# Shaping a minibinder against a Nitrospira macro domain protein

The target is a macro domain-containing protein from Nitrospira, and the sequence used here may be just one domain of it.

Target sequence: MRVLEAHGDLWDVHAQGSWIAITTNGVIRTNGHGVMGAGLAKQAADRFPSLPSLLGTHLRRFGNIPTSIPSMRIMTLPTKHHFRTASDLALIQNSLQHIQLILTRERIDRLYCPHPGCGLGQLSWQQVRAVIVHVVDHRFLFLHSTA

The starting design, a 94-residue minibinder: MKKLRKFFEKLIKKVPKFKKELEKIVDDFFDEMEKAEKSGSKEKKKKALLKFVKRLAKLEEKNKKDKDFEKFMDEASKKGIKELEKKLIKIQKN

Predicted complex (target, then binder):
């Protein structure tokens, strides 16, 4: 099986009506909000100011696992246990496995994803792709940023 | 698991056009899950769950415009898949 990949901007496909994944970590601030302070997560929080509060509530109730937010067409994709650490390959694998069930539950036929754990997460896409090829399916499409 | 199996079996009766395919998908899943439970393997349990969901998703892709299949998937999603998600969460925590 192959991982589906393309070039594009996550926010462009989101504006066109598609679901996108936002990489997240497991930390809850004292005010109950999740930490969405950098990168794609910060971009999401800027566009959806209620998102950090929703993430924090979810993390407190269920732990560091994915959730869907249909009103925003956003899927959270946990890649780190803490925002200061490197991304965790096992966590990424478990998150994507869980998202398969959420896609079926929500009847979502395509999820556009960043390269989880790359960049600030300190993993290469080659490392991540080798793991996730076993746990994703035709509904996942991973977008390379274009400059 | 026995209650969840009966749920899917009852739901399949409502969609006779897809009965043969869905019965095989459901029977394979519950048989594989039963073996995984006897072995105690968390990885076999996860594989059975993911295989089941993947087979349903492929069938859904083929039958997107069929109203009876859409009704089946709506009911399967609200109760059946939601319960399986709870099981996956427990497997991944332990």
């Amino acid at each position: 099986m192959r991982v589906l990949e393309a070039h594009g901007d996550l926010w462009d496909v989101h504006a066109q009506g598609s679901w996108i994944a936002i990489t997240t970590n497991g930390v809850i601030r004292t005010n109950g909000h999740g930490v969405m302070g950098a990168g794609l997560a910060k971009q999401a929080a800027d566009r959806f100011p209620s998102l950090p509060s929703l993430l924090g509530t979810h993390l407190r109730r269920f732990g560091n696992i994915p959730t869907s937010i249909p009103s925003m067409r956003i899927m959270t994709l946990p890649t780190k246990h803490h925002f200061r650490t490197a991304s965790d390959l096992a966590l990424i694998q478990n998150s994507l496995q869980h998202i398969q069930l959420i896609l079926t539950r929500e009847r979502i036929d395509r999820l556009y994803c960043p390269h989880p754990g790359c960049g600030l997460g300190q993993l290469s896409w080659q490392q991540v792709r080798a793991v996730i090829v076993h746990v994703v399916d035709h509904r996942f499409l991973f977008l390379h940023s274009t400059a | 698991m026995k209650k969840l199996r009966k749920f899917f079996e009852k739901l399949i009766k409502k969609v006779p056009k897809f009965k043969k395919e869905l019965e095989k998908i459901v029977d394979d899943f519950f048989d594989e899950m039963e073996k995984a439970e006897k072995s105690g393997s968390k990885e076999k349990k996860k594989k059975a769950l993911l295989k089941f969901v993947k087979r349903l998703a492929k069938l859904e892709e083929k039958n997107k415009k069929d109203k009876d299949f859409e009704k089946f998937m709506d009911e399967a999603s609200k109760k059946g898949i939601k319960e399986l998600e709870k099981k996956l969460i427990k497997i991944q925590k332990n």

The site centers on a helical stretch of the target from N94 to R105, bordered by loop residues I65, R107, D109 and D137 to R139. The binder meets it mainly with helices 3 and 4. All structures and outcomes here are computed predictions, untested at the bench. Each step changes the best design so far and is ranked against it.

## 1. I89H

Binder I89, in helix 4, rests against target I65 and H98. With histidine there, the design ranks far lower and has no reliable predicted pose. A polar ring is probably a poor substitute for a branched hydrocarbon beside I65, so isoleucine stays.

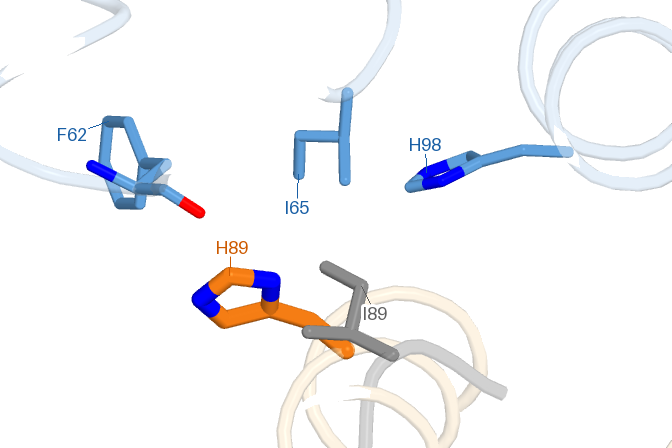
I89H near target F62, I65 and H98, with the old side chain gray, the new one orange and target residues blue. These views use one predicted model apiece and draw its polar contacts as dashes; the discussion ignores those that don't recur across predictions.

## 2. E85P

In the same helix, binder E85 lies against target H98, hydrogen-bonds to it and forms a salt bridge with R105. Proline ranks far lower, with no convincing placement, and is dropped. It removes the carboxylate and a backbone NH that the helix needs; either loss could be responsible.

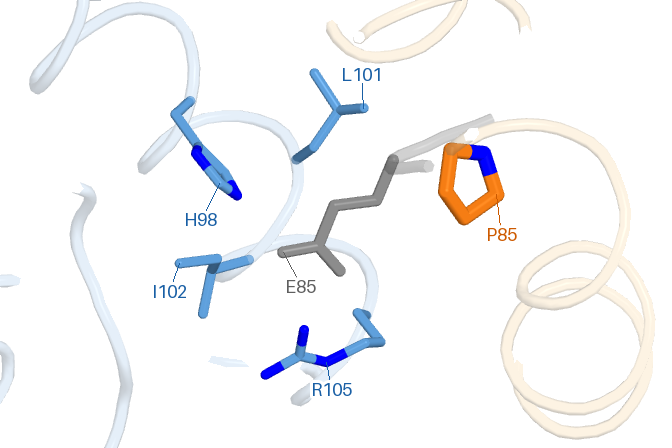
E85P overlaid on the earlier pose, near target H98 and R105.

## 3. K64H

Binder K64 reaches from a loop to touch target D109 and form a salt bridge. The histidine variant ranks far lower and is set aside, its pose uncertain. Shorter and mostly neutral, histidine probably cannot maintain that charge pair.

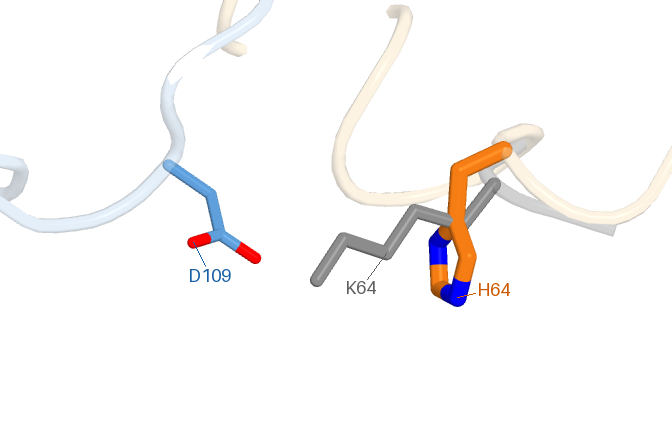
K64H overlaid on the earlier pose, near target D109.

## 4. E85Q

Glutamine keeps the approximate shape of binder E85, the partner of target H98 and R105, but removes its charge. The design ranks far lower and cannot be placed with confidence. Since glutamine suits a helix and can still hydrogen-bond, the negative charge itself seems to matter. E85 remains.

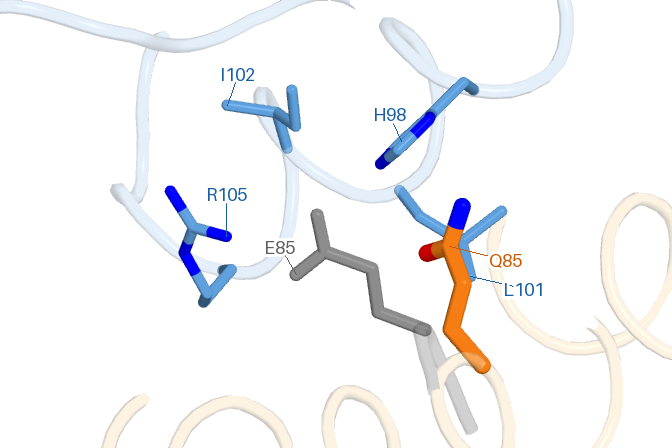
E85Q overlaid on the earlier pose, near target H98 and R105.

## 5. L88P

Binder L88, in helix 4, nestles against target H98 and L101. Proline ranks far lower, leaving no dependable pose, and is discarded. It likely both gives up hydrophobic contact and distorts the helix carrying E85 and I89.

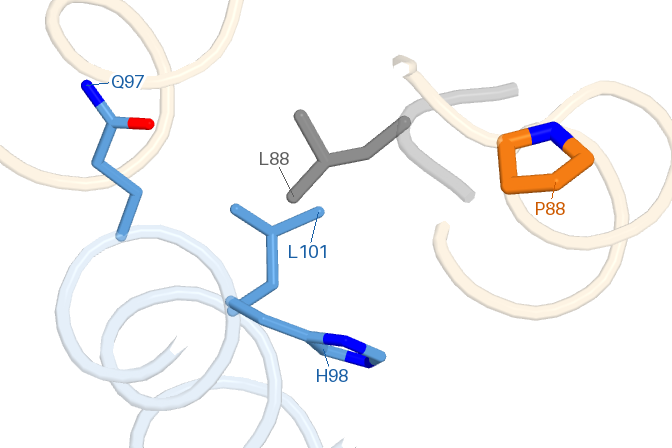
L88P overlaid on the earlier pose, near target H98 and L101.

## 6. S77D

Binder S77, also in helix 4, hydrogen-bonds to the backbone of target T104 and touches R105. With aspartate, the design ranks far lower and its placement is unresolved, so serine stays. Despite the nearby arginines, this spot probably needs a small hydrogen-bond donor; a carboxylate cannot donate and would be repelled by a backbone carbonyl.

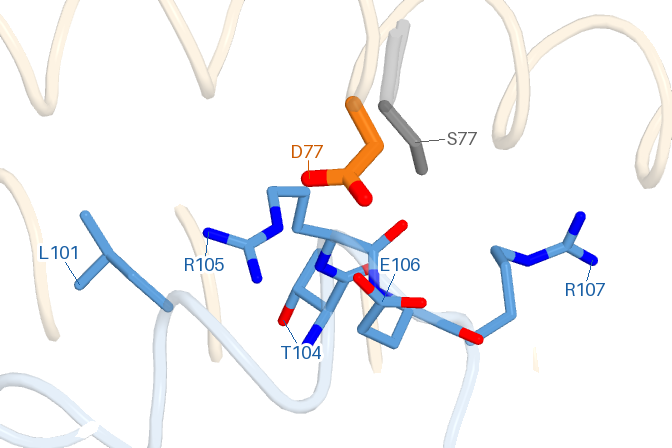
S77D overlaid on the earlier pose, near target T104, R105 and R107.

## 7. V53L and A57F

In helix 3, binder V53 contacts target L101 and T104, while A57 sits against R139. Enlarging both gives a design that ranks far lower, without a trustworthy pose, and neither change is kept. Crowding is plausible, though the two effects cannot be separated.

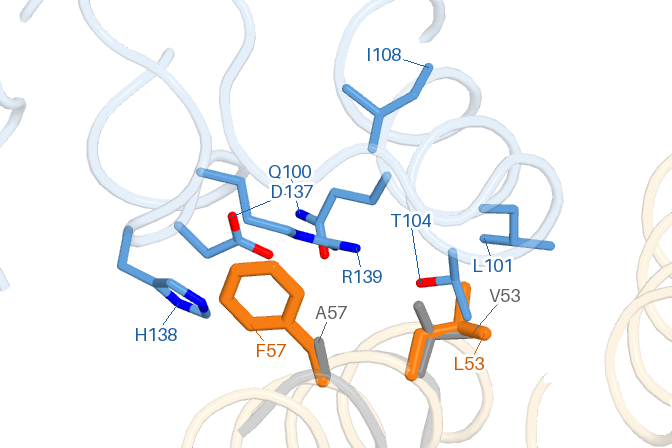
V53L and A57F overlaid on the earlier pose, near target L101, T104 and R139.

## 8. E61H and D74F

Binder E61, in helix 3, only grazes target H138, whereas D74, in helix 4, forms a salt bridge with R107. The pair ranks far lower, yields no clear pose and is abandoned. Losing the bridge is the more obvious suspect, but neither change is tested alone.

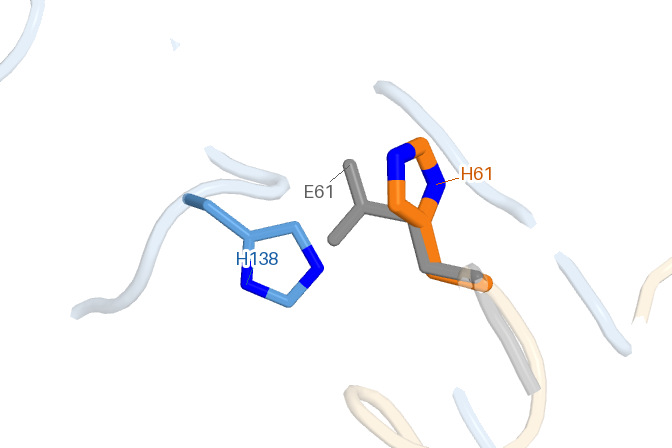
E61H overlaid on the earlier pose, near target H138.

## 9. L50Y

Binder L50, in helix 3, lies against target Q97 and Q100. Tyrosine ranks about the same, so leucine is retained.

The ring touches target Q97 and H98. Binder E61 gains contact with target H138, and binder I81 and E85 with target L101. Meanwhile, binder K46 loses its hydrogen bond to target N94, and binder A57 and M73 lose contact with target R139 and R107, respectively. Gains and losses appear to cancel.

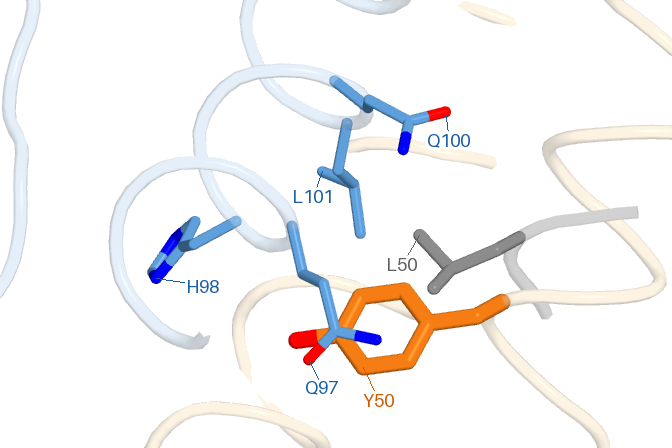
L50Y near target Q97, H98 and Q100.

## 10. K54R

Binder K54, in helix 3, makes only glancing contact with target D137. Arginine ranks higher and is carried forward.

R54 lies against target D137 and M1, although binder K46 loses its hydrogen bond to target N94. The longer reach and broad guanidinium group probably cover this acidic edge better while keeping the positive charge.

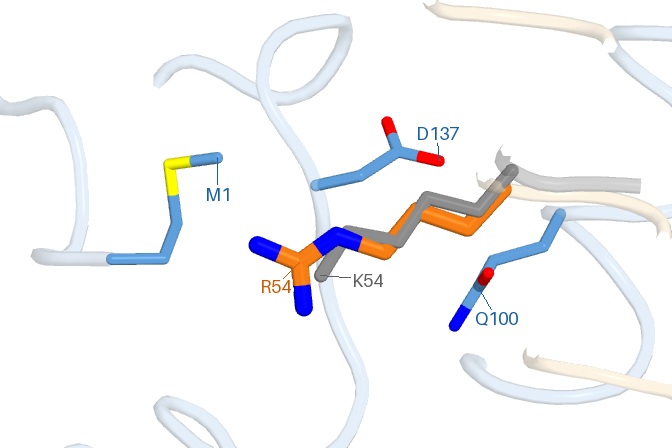
K54R near target M1, Q100 and D137.

## 11. L50V

This step shortens binder L50, which contacts target Q97 and Q100. The design ranks lower, and leucine stays.

Valine touches only Q97, and binder Q92 loses both its contact with target N94 and its hydrogen bond to Q97. Given that tyrosine is tolerated, the position seems to need enough length to reach across the target helix.

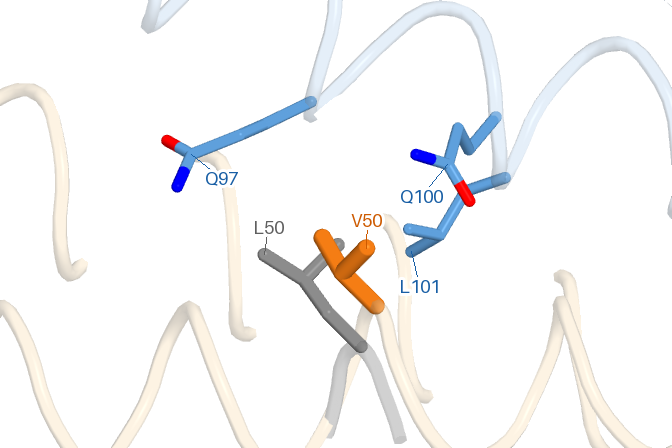
L50V near target Q97 and Q100.

## 12. K46F and V53I

In the best design so far, binder K46 touches target Q97, and binder V53 touches target L101. Together these changes rank far lower, with no credible pose, and both are dropped. Extra bulk at 53 may again be the trouble, but an aromatic ring beside polar Q97 could also contribute.

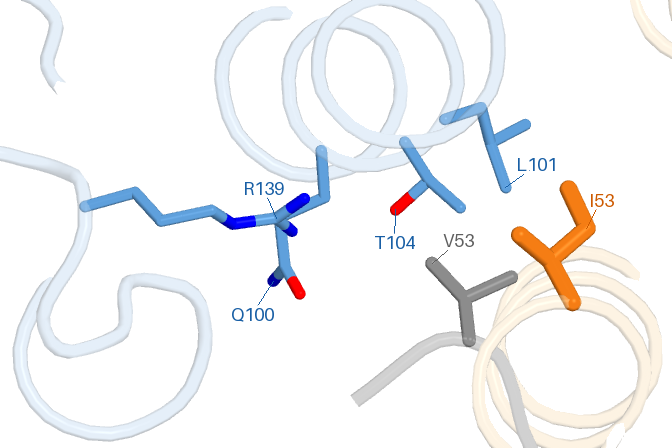
V53I near target Q100, L101 and T104.

## 13. E85D and L88R

Binder E85 engages target H98 and R105, and binder L88 now contacts target Q97, H98 and L101. This variant ranks far lower, cannot be positioned reliably and is not kept. Aspartate may be too short to reach both partners, or arginine may bury a charge against L101.

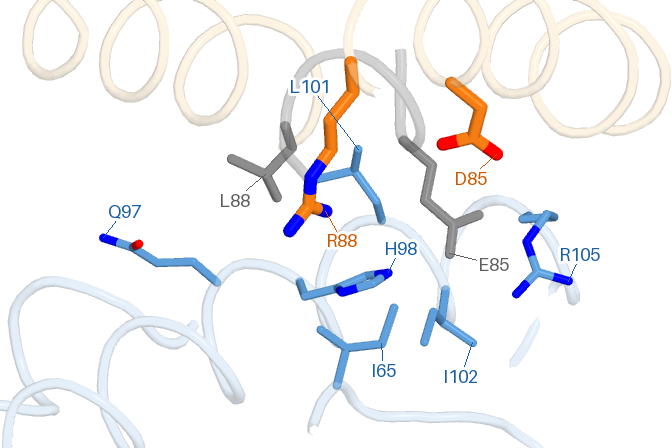
E85D and L88R overlaid on the earlier pose, near target H98, L101 and R105.

## 14. E61Y and E85K

Binder E61 now hydrogen-bonds to target H138, while E85 still pairs with target H98 and R105. Changing both ranks far lower and leaves the pose in doubt, so the glutamates stay. Lysine would likely repel R105, consistent with step 4, though tyrosine's share is unknown.

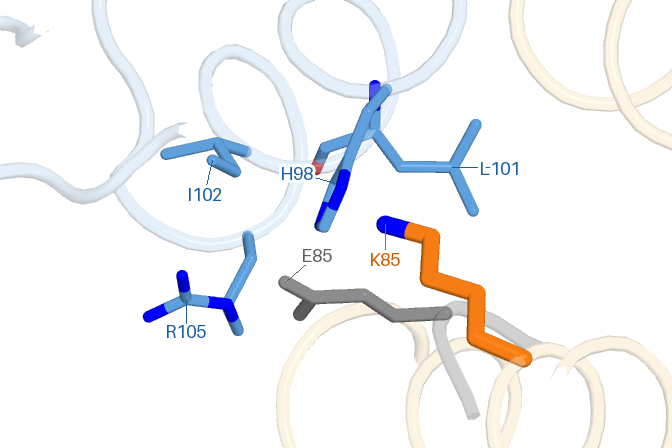
E85K overlaid on the earlier pose, near target H98 and R105.

## 15. K45Q

Binder K45, in helix 3, has no persistent contact with the target. With glutamine, the design ranks higher and becomes the best design so far. Q45 makes no lasting contact either, so the interface does not explain the gain. Removing a charge from a lysine-rich stretch might steady the helix.

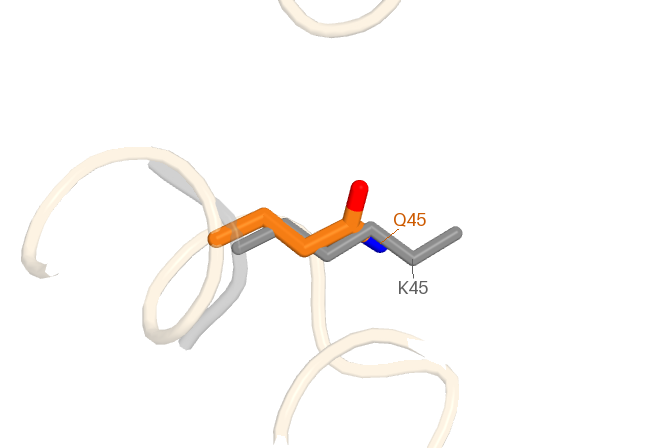
K45Q, with no target residue close enough to be drawn.

## 16. K58R and E70D

Binder K58, in helix 3, just brushes target H138, and binder E70, in helix 4, forms a salt bridge with target R107. The combination ranks higher, and both changes are kept.

R58 settles against H138, while D70 keeps the bridge and adds a backbone hydrogen bond with R107. A broader side chain against histidine and a shorter acid beside R107 could each tighten the fit, but neither can be credited alone.

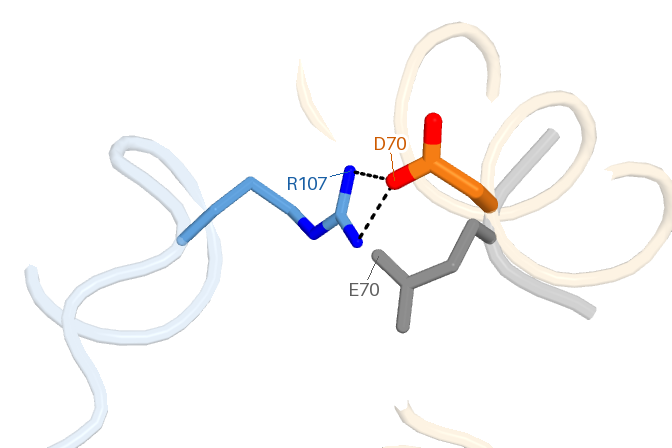
E70D near target R107.

## 17. V53Y

Binder V53 rests against target L101. Tyrosine ranks far lower, and valine is retained.

The ring still touches L101. Binder E61 gains a hydrogen bond to target H138 and binder E85 gains contact with target L101, but binder I81 and K82 lose their respective contacts with target T104 and R105. The bulk probably nudges helix 4 out of position, in keeping with the lower ranks of both earlier variants that enlarge residue 53.

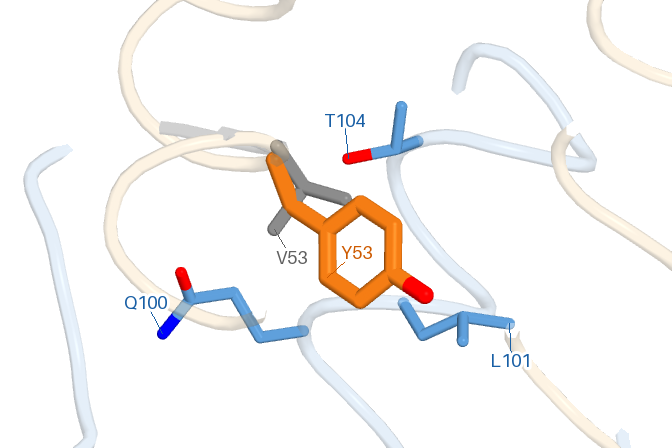
V53Y near target Q100, L101 and T104.

## The final design and what the target wants

The best design overall comes from step 16 and carries K45Q, K54R, K58R and E70D. It ranks far higher than the start, with a confidently predicted interface.

Final sequence: MKKLRKFFEKLIKKVPKFKKELEKIVDDFFDEMEKAEKSGSKEKQKKALLKFVRRLARLEEKNKKDKDFDKFMDEASKKGIKELEKKLIKIQKN

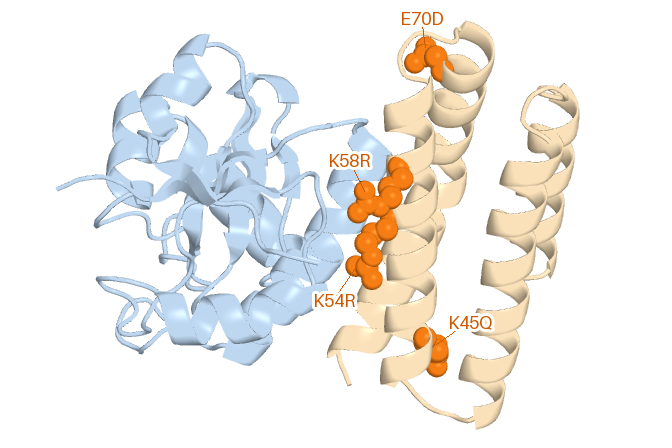
The final complex, with the target pale blue, the binder pale orange and the side chains that differ from the start as orange spheres.

The predictions favor a hydrophobic center on the binder: compact V53 against target L101, L88 over target H98 and L101, and I89 against target I65. Binder I81 covers target T104 and R105, and position 50 does best with leucine or tyrosine rather than valine.

Around that center, they favor matched polar groups. Binder E85 serves target H98 and R105, the small hydroxyl of binder S77 meets the target T104 backbone, and binder Q92 hydrogen-bonds to target N94 and Q97. Binder E60, D70 and D74 surround target R107 with acids, while binder K64 pairs with target D109. At the edge, binder R54 touches target D137 and now hydrogen-bonds to Q100, and binder R58 lies against target H138.

They argue against proline in the binder's helix 4, losing the charge at 64 or 85, an acid at 77, histidine at 89 and added bulk at 53. The gains come from conservative changes at or beyond the rim, with the center left intact.